# Designing a minibinder against an Oryzinae mitochondrial protein

A surface built largely of β-strands poses a double chemical problem. Its polar backbone groups need hydrogen-bond partners when water is displaced, while its greasy side chains need nonpolar neighbours. Here that surface belongs to Altered inheritance of mitochondria protein 24 from Oryzinae, possibly just one domain of it.

Target sequence: MANAAEYAVYRCQSENLLMMTPQSQPIQFTLQPSSFELFTFAPVTMIVGDVGVRFAPTGLVNMMNCGGSIVDVEFRDGSEVKMKVKGAGRLLVFSSVRPQRCLVDGFDDKFEWGNGGKLMVDVSWKMSLMWCFVTRLLYCR

Starting 65-residue binder: MKKPLKFSHDYPNPEINKDLREKGLPFTIFVPNPYGFPKEITEKDLEEYLKELEKEYGVKIEILR

Co-folded model of the target and the binder:
Amino acid sequence: MANAAEYAVYRCQSENLLMMTPQSQPIQFTLQPSSFELFTFAPVTMIVGDVGVRFAPTGLVNMMNCGGSIVDVEFRDGSEVKMKVKGAGRLLVFSSVRPQRCLVDGFDDKFEWGNGGKLMVDVSWKMSLMWCFVTRLLYCR
Amino acid sequence: MKKPLKFSHDYPNPEINKDLREKGLPFTIFVPNPYGFPKEITEKDLEEYLKELEKEYGVKIEILR
Repeated sequence: MANAAEYAVYRCQSENLLMMTPQSQPIQFTLQPSSFELFTFAPVTMIVGDVGVRFAPTGLVNMMNCGGSIVDVEFRDGSEVKMKVKGAGRLLVFSSVRPQRCLVDGFDDKFEWGNGGKLMVDVSWKMSLMWCFVTRLLYCR
Repeated sequence: MKKPLKFSHDYPNPEINKDLREKGLPFTIFVPNPYGFPKEITEKDLEEYLKELEKEYGVKIEILR
């Protein structure tokens, strides 16, 4: 297993996101002759706050080098995550909770969140801008 | 590279993946079925590849011939 205590592992062909630890059973899969699979390993960080959020920026799923599309990650103020993304397409992030808002290049943008903590945001080539991604923990009290 | 397999699973290469791992950033591995590529693969080469893949990344594949 890699250096993190937990990884979000993305399989390109199946588009599945799995959670793995050193104690997890190996991912078992079958490959046809001349076929391949791409696995992107995204280290999970615990964002400590009122609820606690497991969070893993994963990458642009339209790119063969999905993982390499995330060039920097900054965890701010316990509830915000800023990330720098190289490229364009569909950005995948694992988040154990639904974020309140996502900002792309400083503007609120739509996102999908659901099955298995898959957070999806579309990013565009039209601007050479630093990408920011903000997650806010929901506090029910 | 210290002990290269006959084919690389690090994408785009081992140095970039090492840098990403050290920075705590996401990284990608490329897992081919070695049968059906134009490269000569012995049973020993395959066994070593599968052991490395499972040990390093926690993935175990069934390769169809």

Every structure and binding outcome below is computed, not measured. Each variant carries replacements in the binder and is compared with the parent, the best design up to that point.

At the start, the binder's second strand pairs with the target's Ser35–Phe41 stretch. Its third strand and the preceding loop run along target Ile27–Leu31.

## I63A

Q: What happens when an isoleucine in the third strand shrinks to alanine?

A: The variant is predicted to bind more tightly and becomes the parent. Both side chains only graze target Leu31, while binder Thr28 gains a hydrogen bond to the backbone of target Cys66. The benefit may be indirect, since little changes locally.

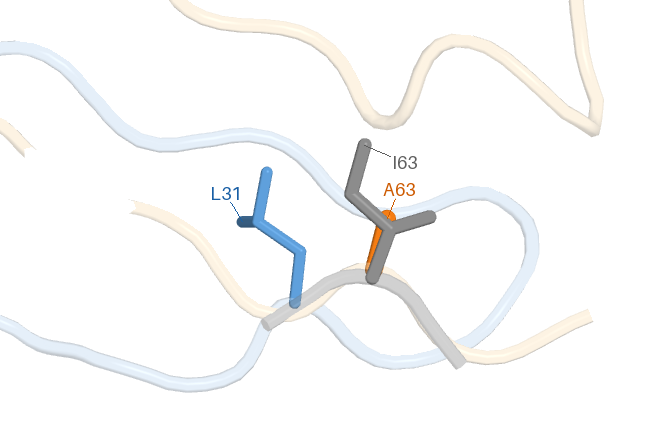
I63A beside target Leu31, with the old side chain gray, the new one orange and target residues blue. Here and below, any dashes link polar atoms that lie close in one sampled model; the discussion ignores those that don't recur across predictions.

## Y11L

Q: How does leucine compare with tyrosine in this loop?

A: Predicted binding is about the same, so the parent stays. Binder Tyr11 brushes target Asn65, and leucine brushes target Met64 and Asn65. Such glancing contact seems not to need a ring.

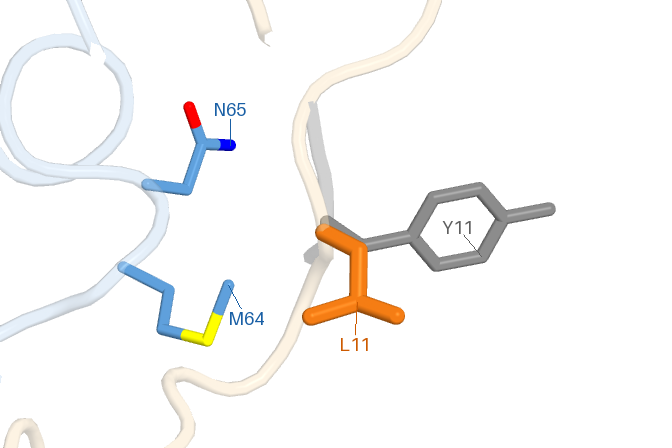
Y11L with target Met64 and Asn65.

## G58V and E62L

Q: What do two greasier residues do in and before the third strand?

A: The variant underperforms in silico and is dropped. The pose shifts, and binder position 58 loses its backbone hydrogen bond to target Ile27. Binder Leu62 bonds there instead, giving up glutamate's bonds to target Phe29, Thr30 and Leu31. The strand appears to slip out of register, though either replacement could be responsible.

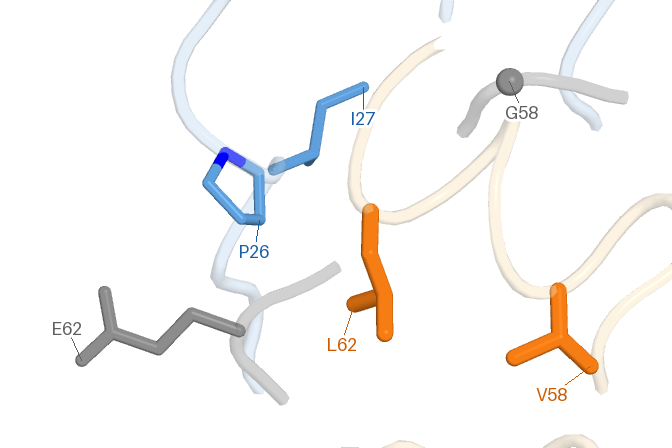
G58V and E62L near target Pro26 and Ile27, with the old binder laid onto the new pose.

## E22M, F27M, F30T and K60R

Q: How does the binder respond when both second-strand phenylalanines change, along with two charged residues?

A: A weaker binder is expected, and the parent stands. Binder Met27 no longer packs against target Tyr7 and Phe41, and binder Thr30 keeps target Leu38 but loses Phe36. Binder Arg60 lacks lysine's backbone bond to target Phe29, while binder Met22 hardly reaches the target. Lost aromatic packing is a plausible cause, but is not isolated.

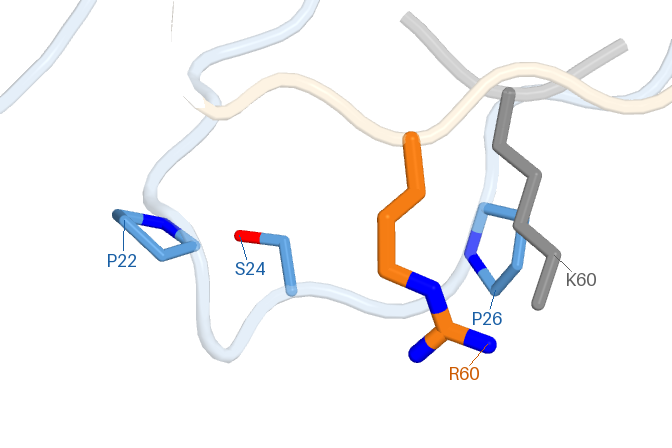
K60R near target Pro22, Ser24 and Pro26, with the old binder laid onto the new pose.

## M1L, E54Q, E62D and A63N

Q: What follows from changing the N-terminus, second helix and third strand together?

A: The variant is predicted to bind more weakly and is set aside. Binder Asp62 loses glutamate's hydrogen bonds to target Thr30 and Leu31. Binder Asn63 picks up the Leu31 backbone as binder Leu64 lets go of it. Aspartate and asparagine are poor strand formers, so the pairing may fray. Binder Leu1 loses contact with target Cys12, and binder Gln54 still rests on target Pro26.

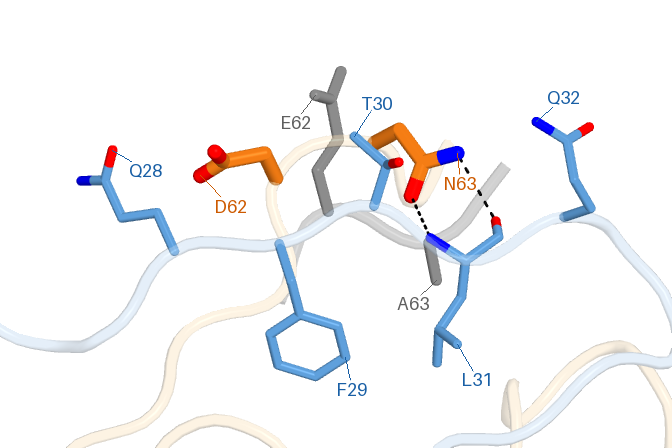
E62D and A63N along target Gln28 to Gln32.

## D10Y and N33G

Q: What comes of a loop tyrosine and a glycine in the second strand?

A: The variant underperforms badly in silico and is discarded. Binder Tyr10 cannot form aspartate's salt bridge with target Lys86. Binder Gly33 keeps a backbone bond to target Ser35, but has no side-chain amide to bond with the backbone of target Leu31 and Gln32. Either polar loss could matter.

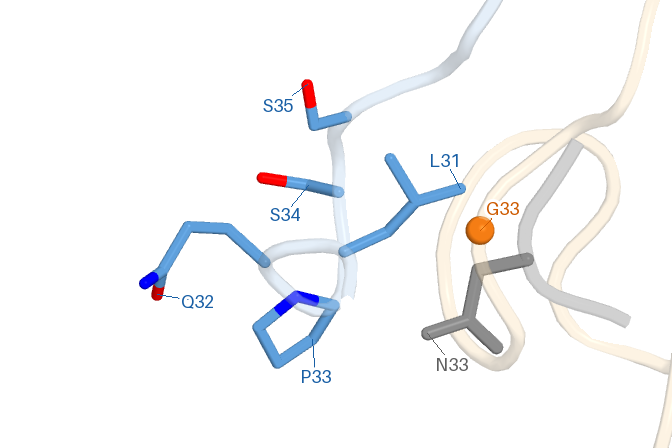
N33G beside target Leu31 to Ser35.

## N13D, R21Y, V31I and E54Y

Q: How does the binder fare with a new loop charge, two helix tyrosines and a larger strand residue?

A: It is expected to be a much weaker binder, so nothing carries forward. Binder Ile31 keeps valine's contacts and adds target Phe29. Binder Tyr21 settles against target Tyr7, which binder Phe27 loses. Binder Tyr54 leaves target Pro26, and binder position 13 stays clear of the target. These mixed changes point to no single cause.

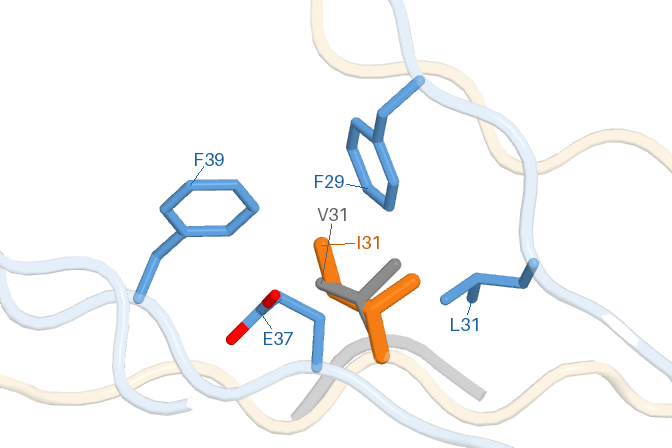
V31I among target Phe29, Leu31, Glu37 and Phe39.

## L5Y, F30Y, E54D and K60S

Q: What if two strand residues become tyrosine and two long charged side chains shorten?

A: Predicted binding is far weaker, and the parent remains. Binder Tyr5 loses leucine's packing against target Cys12, Asn62 and Met64. Binder Asp54 no longer reaches target Pro26, and binder Ser60 drops the backbone bond to target Phe29. Binder Tyr30 keeps its packing and adds target Met64, so the cost may lie with the other replacements.

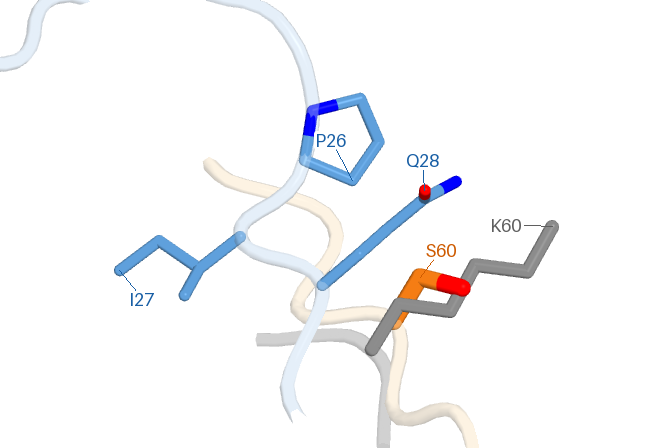
K60S next to target Pro26, Ile27 and Gln28.

## F27M

Q: What does methionine do at this second-strand position on its own?

A: The variant is predicted to bind much more weakly and is not kept. The backbone bond to target Phe41 survives, but side-chain packing against target Tyr7 and Phe41 disappears. Binder Ile29 also loses its packing on target Phe39. A flat, rigid ring probably fits this aromatic patch better than a flexible chain does.

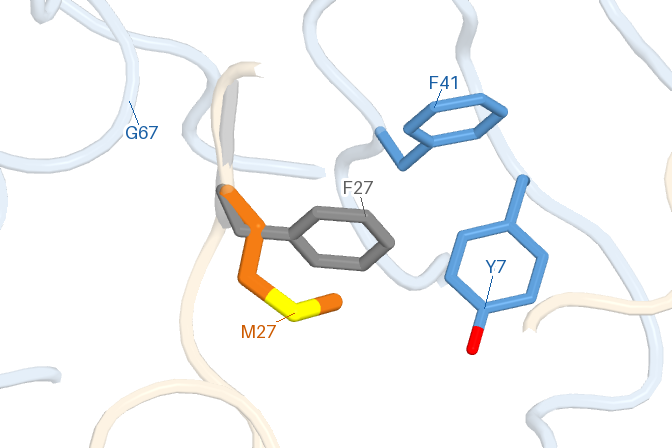
F27M with target Tyr7, Phe41 and Gly67.

## E22K and L64K

Q: How do lysines in the first helix and near the C-terminus affect binding?

A: This pair underperforms in silico, leaving the parent in place. Binder position 22 makes no lasting contact either way. Binder Leu64 lies against target Thr30 and Leu31, whereas lysine moves to target Gln28 and Phe29. Binder Asn33 also loses bonds to target Leu31 and Ser35, suggesting that this end of the interface loosens.

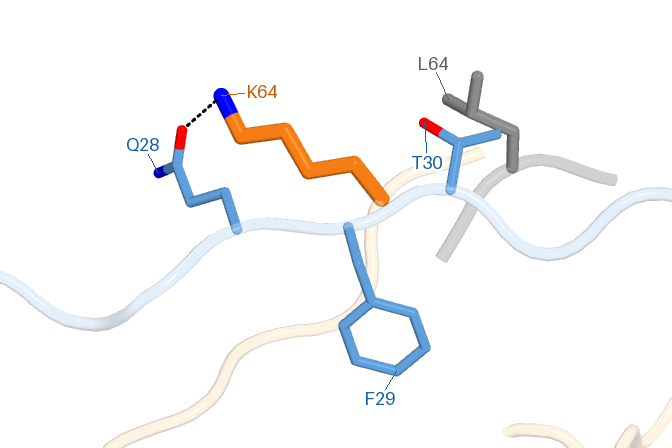
L64K near target Gln28, Phe29 and Thr30, with the old binder laid onto the new pose.

## E54Y and E56K

Q: What happens when the second helix gives up two glutamates?

A: A much weaker binder is expected, and both replacements are dropped. Binder Tyr54 loses target Pro26, while binder Lys56 merely skims target Asn3. Nearby, binder Tyr57 comes off target Phe41. The helix may sit differently, but the two effects cannot be separated.

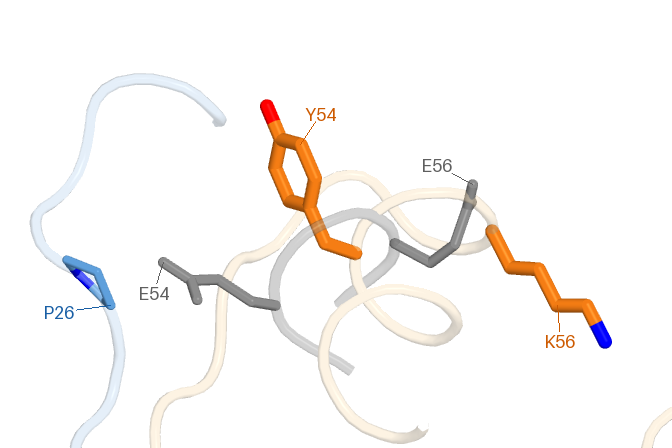
E54Y and E56K with target Pro26.

## H9L, D19P, D45E and E54Y

Q: What does a first-strand leucine do alongside three helix replacements?

A: The variant outperforms the parent in silico, and all four replacements carry forward. Where binder His9 had no steady contact, leucine nestles among target Met20, Ile27, Phe29, Phe39 and Phe41 and bonds to the Ile27 backbone.

The pose shifts: binder Leu5 now pairs with target Leu31, and binder Gly58 releases target Ile27. The first strand thus appears to take over the edge that the third strand held. Binder Pro19, Glu45 and Tyr54 make no steady contact, so burying leucine is the likeliest explanation, though it is not tested alone. E54Y also appears in two much poorer variants, a reminder that grouped outcomes say little about one member.

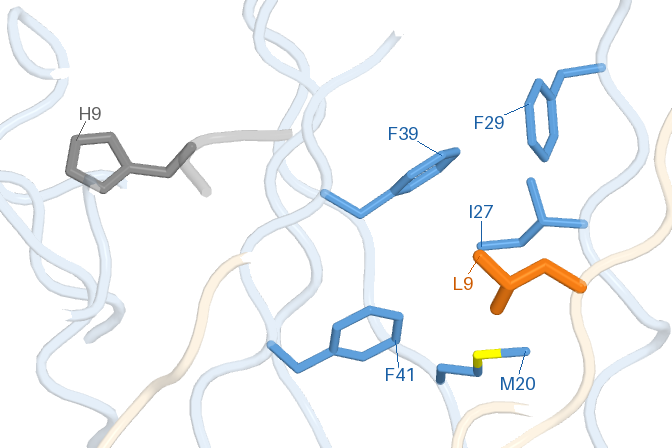
H9L among target Met20, Ile27, Phe29, Phe39 and Phe41, with the old binder laid onto the new pose.

## T42S

Q: What is the effect of removing a methyl group from this loop?

A: Predicted binding hardly moves, and the parent is retained. Neither threonine nor serine steadily touches the target, which may explain the indifference.

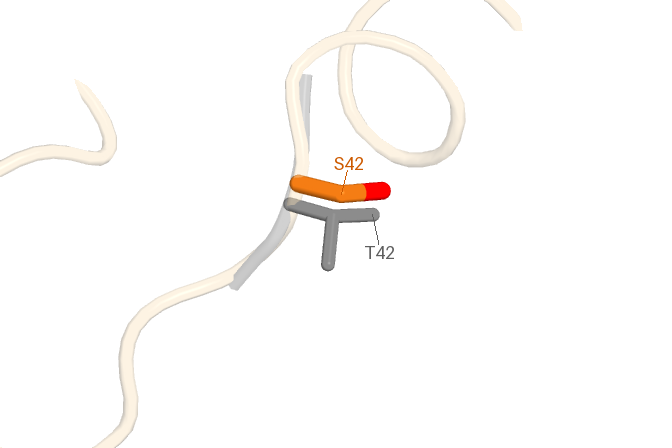
T42S, with no target residue close enough to draw.

## P4A and Y35P

Q: What if one loop loses a proline and another gains one?

A: The variant is predicted to bind far more weakly and is abandoned. Binder Ala4 loses proline's packing on target Gln32. Binder Pro35 loses tyrosine's backbone hydrogen bonding with target Ser34, consistent with proline having no amide hydrogen to donate. Both losses fall at the same target turn, and either may contribute.

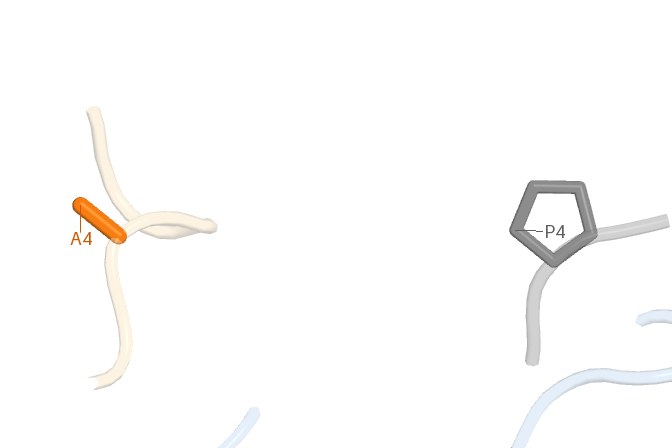
P4A, with the old binder laid onto the new pose and no target residue close enough to draw.

## L25F, V31T, V59Q and L64A

Q: How does the design respond when four aliphatic residues change size or polarity?

A: It underperforms by a wide margin in silico, so the parent stays. Binder Phe25 keeps target Val71 but loses Ile70 and Asp72. Binder Thr31 loses target Phe39, and binder Gln59 leaves target Phe41. Binder Ala64 gives up only a faint contact. Polar groups probably suit those target rings poorly, although no replacement is isolated.

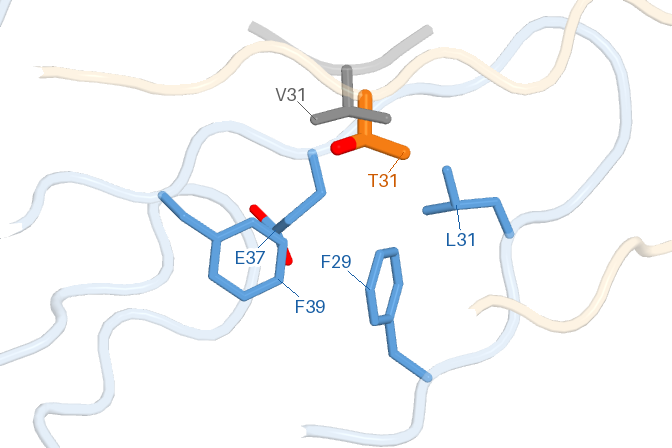
V31T with target Phe29, Leu31, Glu37 and Phe39.

## Y11P

Q: How does proline compare with this loop tyrosine in the present pose?

A: The two are expected to bind about equally, and tyrosine stays. Binder Tyr11 bonds to the backbone of target Ala5 and packs against target Tyr7 and Met20–Pro22, whereas proline just grazes target Asn65. The contacts do not explain why this loss costs so little.

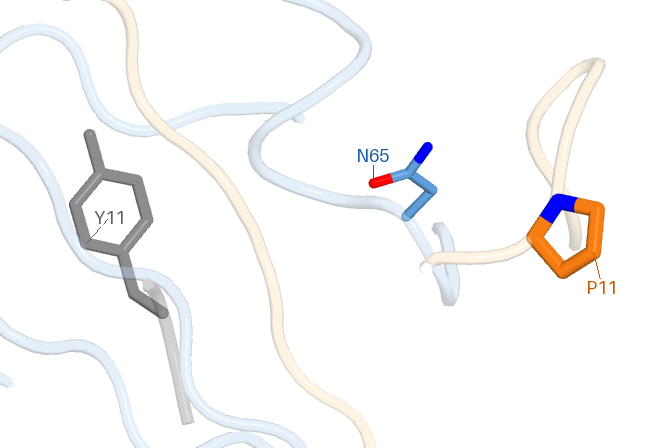
Y11P near target Asn65, with the old binder laid onto the new pose.

## N17S and A63I

Q: What results from a serine in the first helix and restoring isoleucine to the third strand?

A: The variant is expected to be a stronger binder and becomes the parent. Binder Ser17 keeps asparagine's hydrogen bond to target Tyr7, and binder position 63 has no steady contact either way. Binder Arg21 gains packing on target Pro43, and binder Leu64 on target Gln28. Neither replacement can be credited alone, but alanine's earlier advantage may have belonged to the earlier pose.

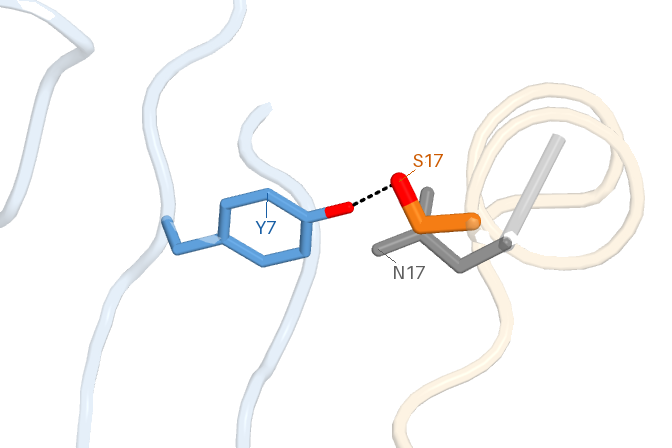
N17S with target Tyr7.

## What this target wants from a binder

The best design carries H9L, N17S, D19P, D45E and E54Y. It is predicted to bind far more tightly than the start, with a confidently modelled interface.

Final sequence: MKKPLKFSLDYPNPEISKPLREKGLPFTIFVPNPYGFPKEITEKELEEYLKELYKEYGVKIEILR

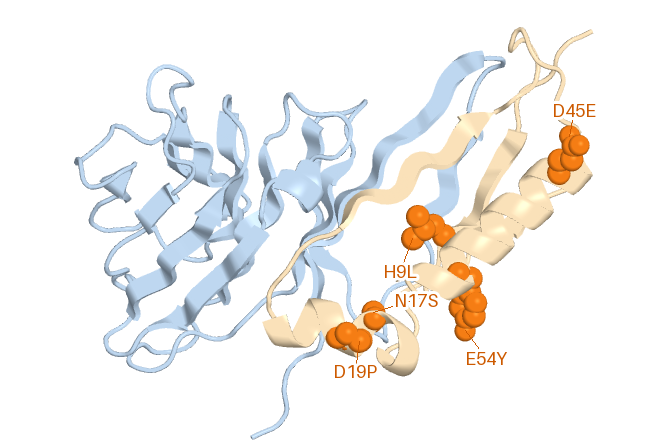
The final complex, with the target pale blue, the binder pale orange and side chains that differ from the start as orange spheres.

The predictions favor a binder that pairs with two target strands and fills the greasy space between them. Binder Leu5, Phe7 and Leu9 follow target Leu31, Phe29 and Ile27, while binder Phe27, Ile29 and Val31 follow target Phe41, Phe39 and Glu37.

The clearest side-chain preference is phenylalanine over methionine at binder position 27. Grouped variants also suggest leucine at 9 and aliphatic residues at 25, 31 and 59, with an aromatic ring at 30 against target Phe36 and Leu38. Polar binder residues fit where they have partners: Ser17 with target Tyr7, Thr28 with target Thr40, and Asn33 with the target's Leu31–Ser35 turn. Binder positions 11 and 42 tolerate the replacements tried.

The predictions lean against polar side chains facing the target's phenylalanines, and against glycine at binder position 33 or proline at 35, where hydrogen bonds to that turn are lost.